The target is a cyclic nucleotide-binding protein from Thermodesulfobacteriota.

Target sequence: MERFLTRIGLSDENASHELVSLFTEKKVVGGDILFNYNDPAEELFFLIEGHLAVHKYTGFLEKTQVIALIDPGAIVGECAILQQHKRSTRVTAIQDSKLLCLTKNNFVKFQEAFPEVANAILQYLLSIVSLRLEKTSERLARIL

Starting minibinder: MSVFEEAREMADELGLTYKSYAVFDDPEDDVNIYVFFLKDKDGDPNYIVAEVDSDGNILGIYRVFPW

Predicted structure:
């Protein structure tokens, strides 16, 4: 959590306390699914402990492949606050994992109270999405 | 050849140092997924993922990056 707050340059102590108060803890046992294809996209997650695998259908053998791993300090499921309605990937816990969870509704409430901080959060999420697009594009280039 | 031997060969070809591994079942795709945690020469994390069916056949083995 503190690394996340540092990355977005949060200097407003009231905004920091409010933002932290909106996250709830979630534990996932190794092998269990955090979220699956077509689940409602209502939450984003911050990984504290463990590792997650991101699975995507590739059209080969009608099964998914692991397209990425999520390490502690990373965010997953961010599309929930970017106007996506359904999950387009499966995310599983590689091992017992601990996460912080932020709902879309709580983000919207935070955004109304602290619009400049919420913009900084969205800019950070954009940087993550941009990096993930770059990595996906590199994989595509290797198979063409 | 075993999944461990194939992962070792791939790690050697890529210049990666093995650290640990984890295995989990993916019941929707009916595979065991091996994740090999590795590091490059600079100590940066790298991964090899192998998908193994119930008969022990390696369906795929590939390098994965952090997201």
């Amino acid at each position: 959590m503190e690394r996340f707050l540092t990355r977005i340059g949060l200097s407003d102590e009231n905004a920091s306390h409010e933002l932290v108060s909106l996250f709830t803890e979630k534990k996932v046992v190794g092998g269990d699914i955090l979220f699956n294809y077509n689940d409602p996209a209502e939450e984003l997650f911050f990984l504290i402990e463990g590792h997650l695998a991101v699975h995507k259908y590739t059209g080969f053998l009608e099964k998914t492949q692991v397209i990425a791993l999520i390490d502690p300090g990373a965010i997953v499921g961010e599309c929930a606050i970017l106007q996506q309605h359904k999950r387009s990937t499966r995310v599983t816990a590689i091992q017992d994992s601990k996460l912080l969870c932020l709902t879309k509704n709580n983000f919207v409430k935070f955004q109304e109270a602290f619009p400049e901080v919420a913009n900084a959060i969205l800019q950070y999420l954009l940087s993550i999405v941009s990096l993930r697009l770059e990595k996906t594009s590199e994989r595509l280039a290797r198979i063409l | 050849m075993s999944v461990f031997e194939e992962a070792r060969e791939m790690a050697d070809e890529l210049g990666l140092t093995y650290k640990s591994y984890a295995v989990f079942d993916d019941p929707e795709d009916d595979v065991n997924i091996y994740v090999f945690f590795l590091k490059d020469k600079d100590g940066d994390p790298n991964y090899i993922v192998a998908e193994v069916d119930s008969d022990g056949n390696i369906l795929g083995i590939y390098r994965v990056f952090p997201w």

Every structure here, and the effect of every mutation, comes from computation rather than measurement.

## Trial 1: D29M, F37D, E51L

In the starting binder, our first template, Asp29 hydrogen-bonds to the target's Thr64 and forms a salt bridge with its Arg90. Binder residues Phe37 and Glu51 meet target His51 and Lys63, respectively.

As a result of these mutations, predicted affinity drops sharply. Met29 keeps only a contact with Lys63, Asp37 has no steady partner, and Leu51 just grazes Thr64. Losing two salt bridges and an aromatic contact together probably explains the fall.

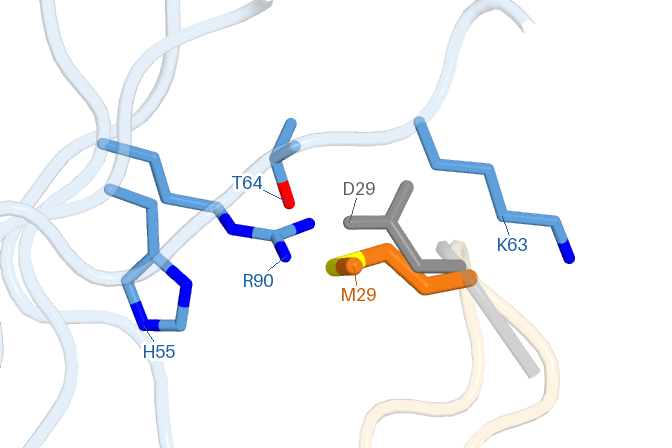
D29M near target Lys63, Thr64 and Arg90, with the old side chain gray, the new one orange and target residues blue. The close-ups each come from a single predicted structure, whose polar contacts are dashed; a bond that most other predictions lack is treated as absent in the text.

## Trial 2: F24E, Y47M, W67R

The binder's Phe24 lies against target Gly31, His55 and Ile94, and its Tyr47 hydrogen-bonds to target Asp71. At the binder's tip, Trp67 touches target Val54, Ala68, Ile70 and Arg132.

With these mutations, modelled binding weakens drastically, and no reliable pose emerges. Putting charges into two largely nonpolar sites is a plausible cause.

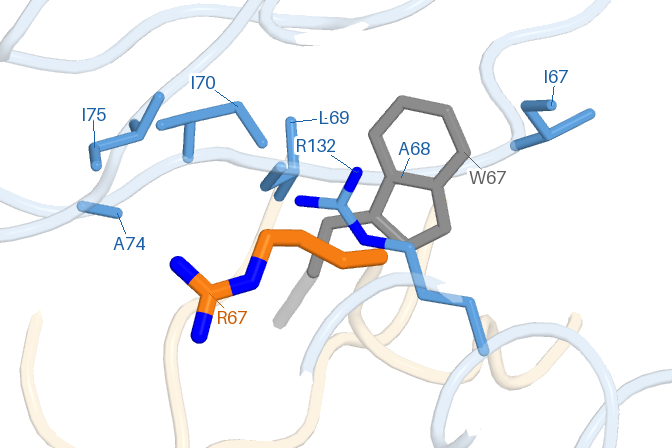
W67R beside target Ala68, Ile70 and Arg132.

## Trial 3: D26Y, D29L, E51D

Three binder acids change: Asp26 and Asp29, both paired with target Arg90, and Glu51, paired with target Lys63.

The mutant is predicted to bind far less avidly than the template. Tyr26 reaches target His55, Arg90 and Thr92, Leu29 touches Glu62, and the shorter Asp51 loses Lys63. The new packing apparently cannot replace three salt bridges.

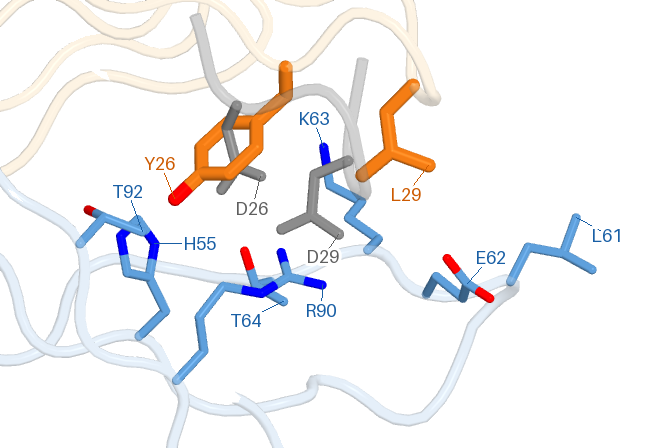
D29L and D26Y among target His55, Glu62, Thr64 and Arg90.

## Trial 4: F37N, F65Y

Binder Phe37 rests on target His51, while binder Phe65 makes a backbone hydrogen bond with target Leu69.

The pair is likely a setback. Tyr65 keeps that bond and adds one to target Arg142, but Asn37 hardly reaches His51. The missing ring at 37 may outweigh the added bond.

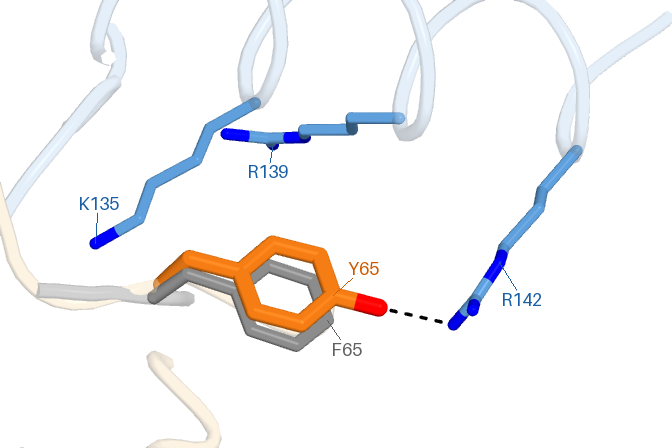
F65Y near target Lys135, Arg139 and Arg142.

## Trial 5: F24H, P66R

Binder Phe24 covers target Gly31, His55 and Ile94; binder Pro66 only brushes target Leu69, Asp71 and Lys135.

Predicted affinity decreases as a result. Arg66 gains a salt bridge to Asp71, but His24 loses His55, and several packing contacts disappear elsewhere. The smaller, more polar ring may fill its site less well.

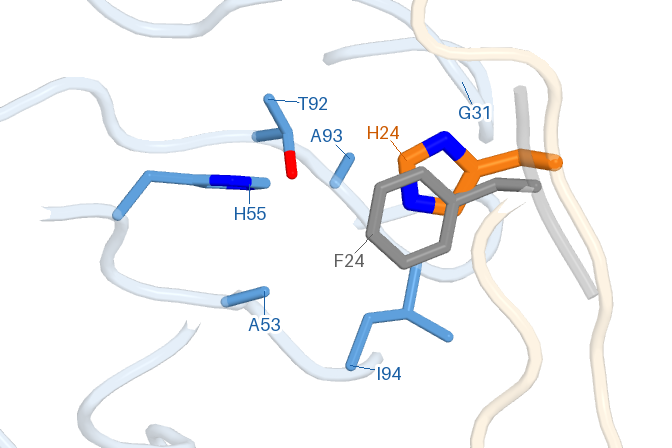
F24H beside target Gly31, His55 and Ile94.

## Trial 6: A22V, Y47L, R63L

On the binder, Ala22 grazes target Ile94, Tyr47 touches target Leu69 and bonds to Asp71, and Arg63 has no steady partner.

With these mutations, computed binding is much weaker, and the model finds no convincing placement. Like methionine earlier, leucine at 47 cannot hydrogen-bond to Asp71, which may contribute.

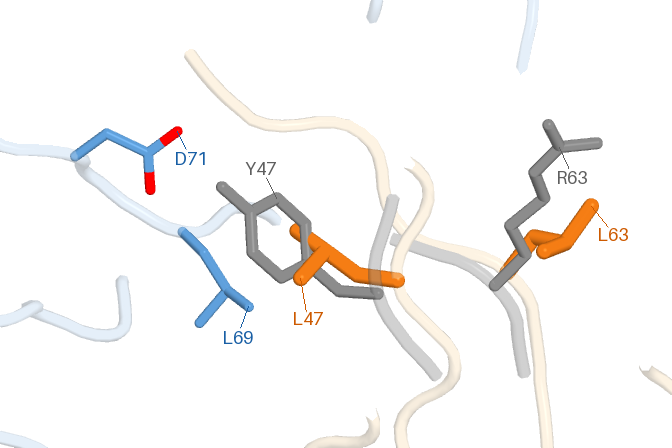
Y47L and R63L, with target Leu69 and Asp71.

## Trial 7: P27K, W67L

Binder Pro27 sits in a loop without steady target contact. Binder Trp67 lies among target Val54, Ala68, Ile70 and Arg132, its backbone bonded to Leu69.

This mutant should bind more avidly, by prediction, and it becomes the template. Leu67 keeps all those partners except Val54, while Lys27 finds none. Leucine seems sufficient for this site, but the contacts don't explain the gain, and either mutation could be responsible.

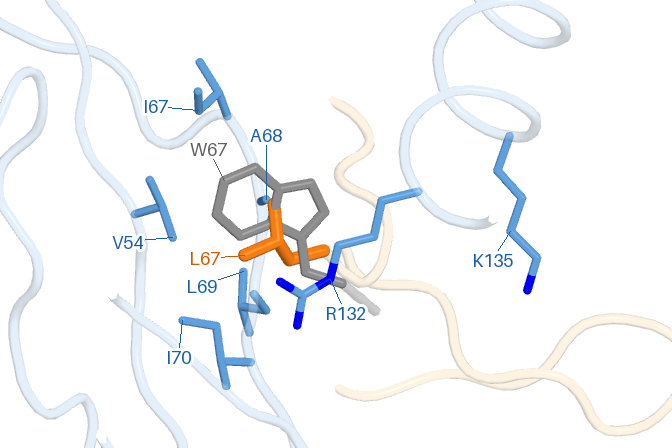
W67L among target Val54, Ala68, Ile70 and Arg132.

## Trial 8: D25Y, D29N, E51R

Binder Asp25 skims target Gly31. Binder Asp29 engages target Lys63, Thr64 and Arg90, and binder Glu51 pairs with Lys63.

The combination is likely a step back. Tyr25 adds nothing, Asn29 retains only a hydrogen bond to Thr64, and Arg51 loses Lys63. Asparagine has aspartate's shape without its charge, suggesting that charge matters at 29, though Arg51 may also be repelled by the lysine.

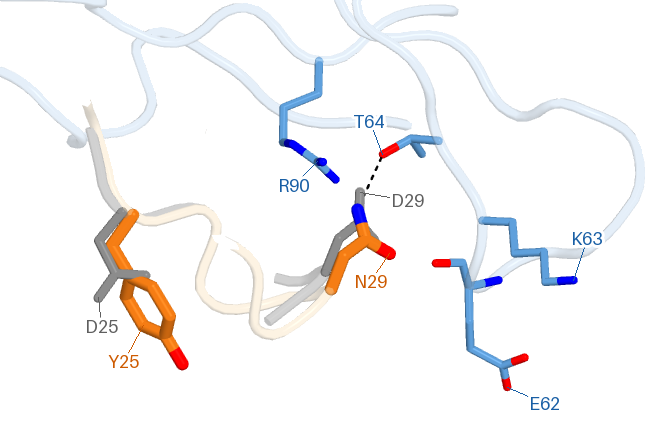
D29N and D25Y, with target Lys63, Thr64 and Arg90.

## Trial 9: F24W, E28Q, Y62T

Besides Phe24, in its site by target His55, this trial changes binder Glu28, paired with target Arg90, and binder Tyr62, which lies on target Val66 and bonds to its backbone.

As a result, predicted affinity falls. Trp24 gains target Ala53 but loses His55, Gln28 trades the salt bridge for a hydrogen bond to target Asn36, and Thr62 loses contact. Threonine is probably too short to stand in for tyrosine.

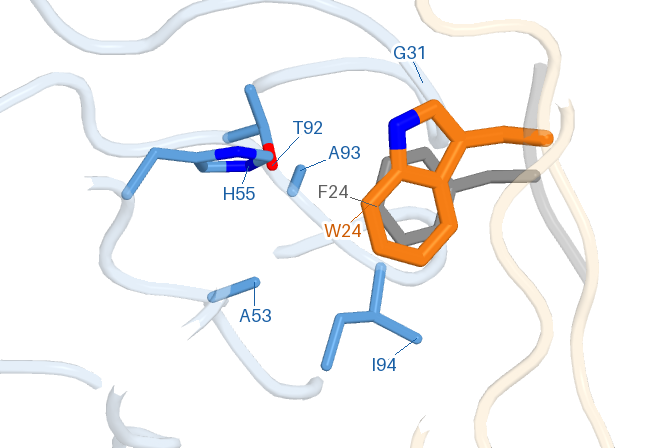
F24W beside target Gly31, Ala53, His55 and Ile94.

## Trial 10: D26Q, V35Y

In this template, binder Asp26 only grazes target His55, Thr64 and Arg90. Binder Val35 sits against target Ile94.

With the two mutations, modelled binding weakens greatly. Gln26 merely brushes Thr64. Tyr35 adds target Ala53, Val66 and Leu69, yet binder Phe24 loses His55 and binder Glu28 stops packing against Arg90. The bulky ring may push the surfaces out of alignment.

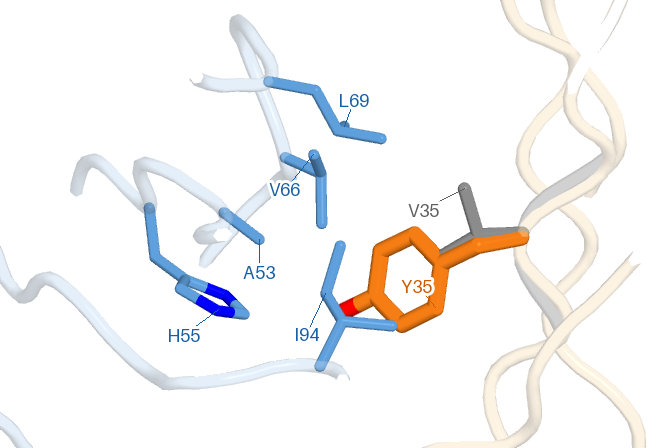
V35Y among target Ala53, Val66, Leu69 and Ile94.

## Trial 11: E28D, F37H, L67I

Binder Glu28 pairs with target Arg90, binder Phe37 meets target His51, and binder Leu67 nestles against target Ala68, Ile70 and Arg132.

The mutant is expected to bind far less avidly than the template, and it has no dependable pose. Each swap looks conservative, but a shorter acid, a more polar ring and a shifted branch may together spoil the fit.

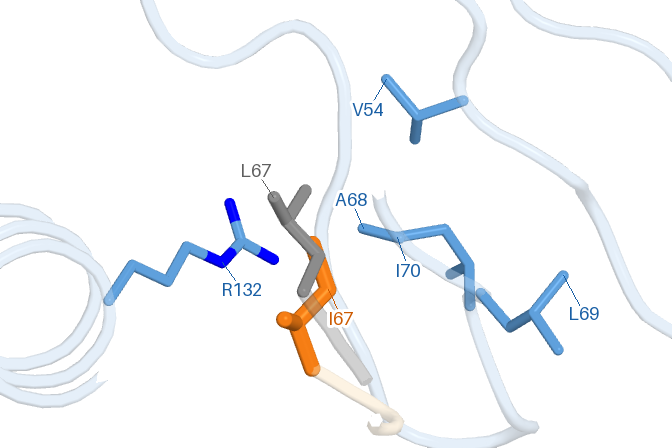
L67I near target Ala68, Ile70 and Arg132.

## Trial 12: A22Y, E28F, I33L

Binder Glu28 touches the target's Ile33 and pairs with its Arg90. The binder's own Ile33 grazes target His55 and Val66, and its Ala22 grazes Ile94.

These mutations are likely a setback. Tyr22 gains target Gln95, Leu33 changes little, and Phe28 keeps the packing without the charge. Binder Asp29 and Glu51 lose their salt bridges too, so weaker charge pairing is a reasonable explanation.

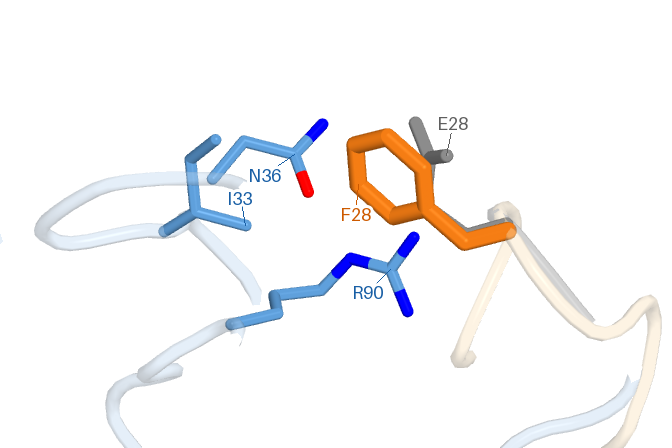
E28F beside target Ile33, Asn36 and Arg90.

## Trial 13: A22E, I33V, V64P

Binder Ala22 and Ile33 touch the target only lightly, whereas binder Val64 lies along target Val66, Ala68 and Leu69.

Computed affinity decreases as a result. Glu22 meets target Ile94 and Gln95, Val33 stays marginal, and Pro64 adds target Ile67 and Arg139. However, binder Glu28 loses its salt bridge to Arg90. That may be the cost, or proline may strain the binder's strand.

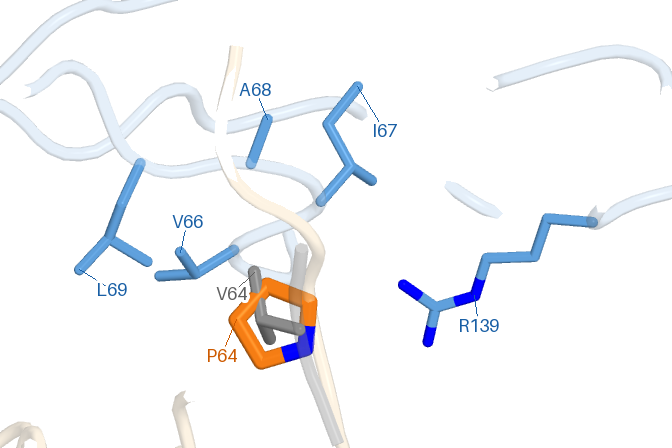
V64P along target Val66, Ile67, Leu69 and Arg139.

## Trial 14: F24Y, Y47R, E51Q

Binder Phe24 contacts target Gly31, His55 and Ile94. Binder Tyr47 touches target Leu69 and bonds to Asp71, and binder Glu51 pairs with target Lys63.

With these mutations, predicted binding improves, and this becomes the template. Tyr24 keeps its partners, adds target Ala53 and Thr92, and hydrogen-bonds to His55. Arg47 keeps Leu69 and forms a salt bridge with Asp71. Gln51 gives up Lys63 for a bond to the target's Thr64 backbone. Each pairs a polar group with a suitable partner, which probably helps, though none can be credited alone.

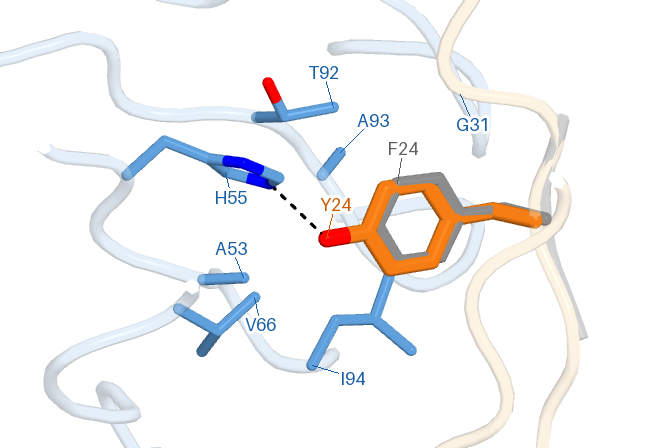
F24Y among target Ala53, His55, Thr92 and Ile94.

## Trial 15: D29H, Q51V, L59M

Binder Asp29 engages target Lys63, Thr64 and Arg90, and binder Gln51 bonds to the Thr64 backbone. Binder Leu59 lies against target Phe60, Leu61 and Lys63.

In the model, this mutant should bind much less avidly than the template. His29 only rests on Thr64, Val51 loses contact, and Met59 scarcely reaches Lys63. The hold on this target loop appears largely undone.

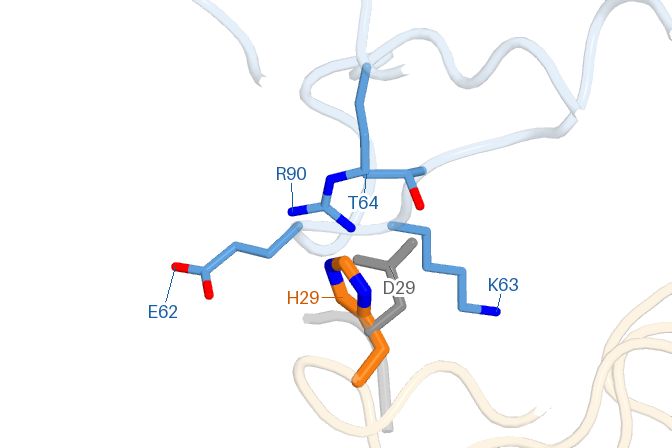
D29H near target Lys63, Thr64 and Arg90.

## Trial 16: L59A, Y62L, F65Y

Binder Leu59 touches target Phe60, Leu61 and Lys63; binder Tyr62 covers target Gln65 and Val66; and binder Phe65 meets target Leu69 and Arg139.

The set is likely a step back. Tyr65 preserves its contacts, but Ala59 has no steady ones, and Leu62 loses the hydrogen bond to Val66 and most of the packing. The two smaller side chains are the probable cause.

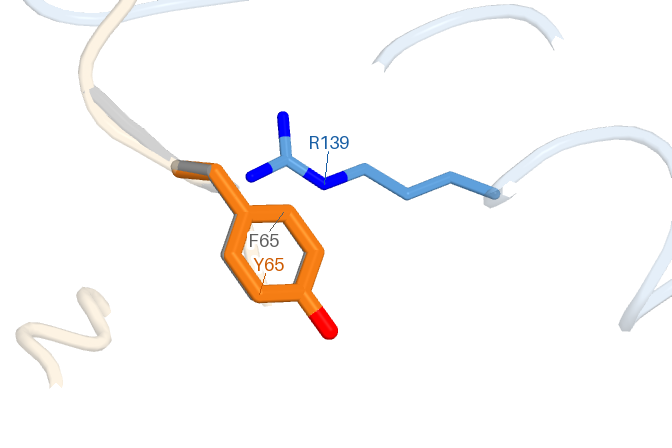
F65Y beside target Arg139.

## What the target wants

The best design comes from trial 14 and carries F24Y, P27K, Y47R, E51Q and W67L. It is predicted to bind far better than the start, with a confidently modelled interface.

Final sequence: MSVFEEAREMADELGLTYKSYAVYDDKEDDVNIYVFFLKDKDGDPNRIVAQVDSDGNILGIYRVFPL

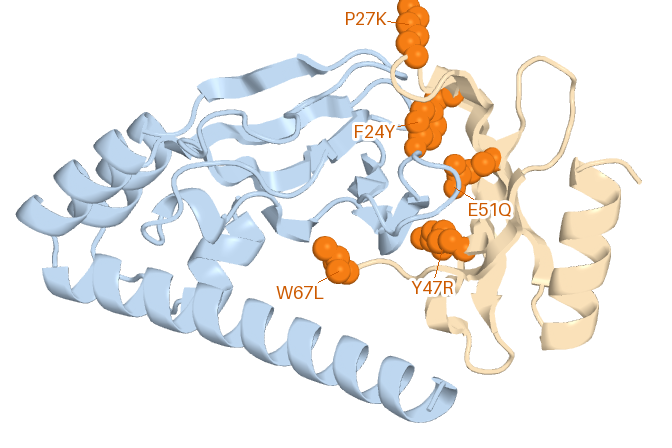
The final complex, with the target pale blue, the binder pale orange and side chains that differ from the start as orange spheres.

The predictions favor acids at binder positions 26, 28 and 29, facing target Arg90. Asp29 also bonds to target Thr64, and every design that replaced it fared worse. They favor tyrosine at 24, covering target Ile94 while bonding to His55; a hydrogen-bond donor at 47, with arginine matching target Asp71; and glutamine at 51 for the target's Thr64 backbone.

For packing, they favor binder Val35 on target Ile94, Phe37 on His51, Leu59 on Phe60 and Leu61, and Tyr62 on Val66. At the binder's tip, Leu67 fits against target Ala68 and Ile70 and, like Phe65, pairs its backbone with target Leu69.

Since mutations always came in groups, these preferences are inferences. They argue against removing the loop's acids, putting charges at 24 or 67, making 47 purely nonpolar, adding bulk at 35, or shrinking 37, 59 and 62. Extra contacts repeatedly fail to pay off when established ones are lost.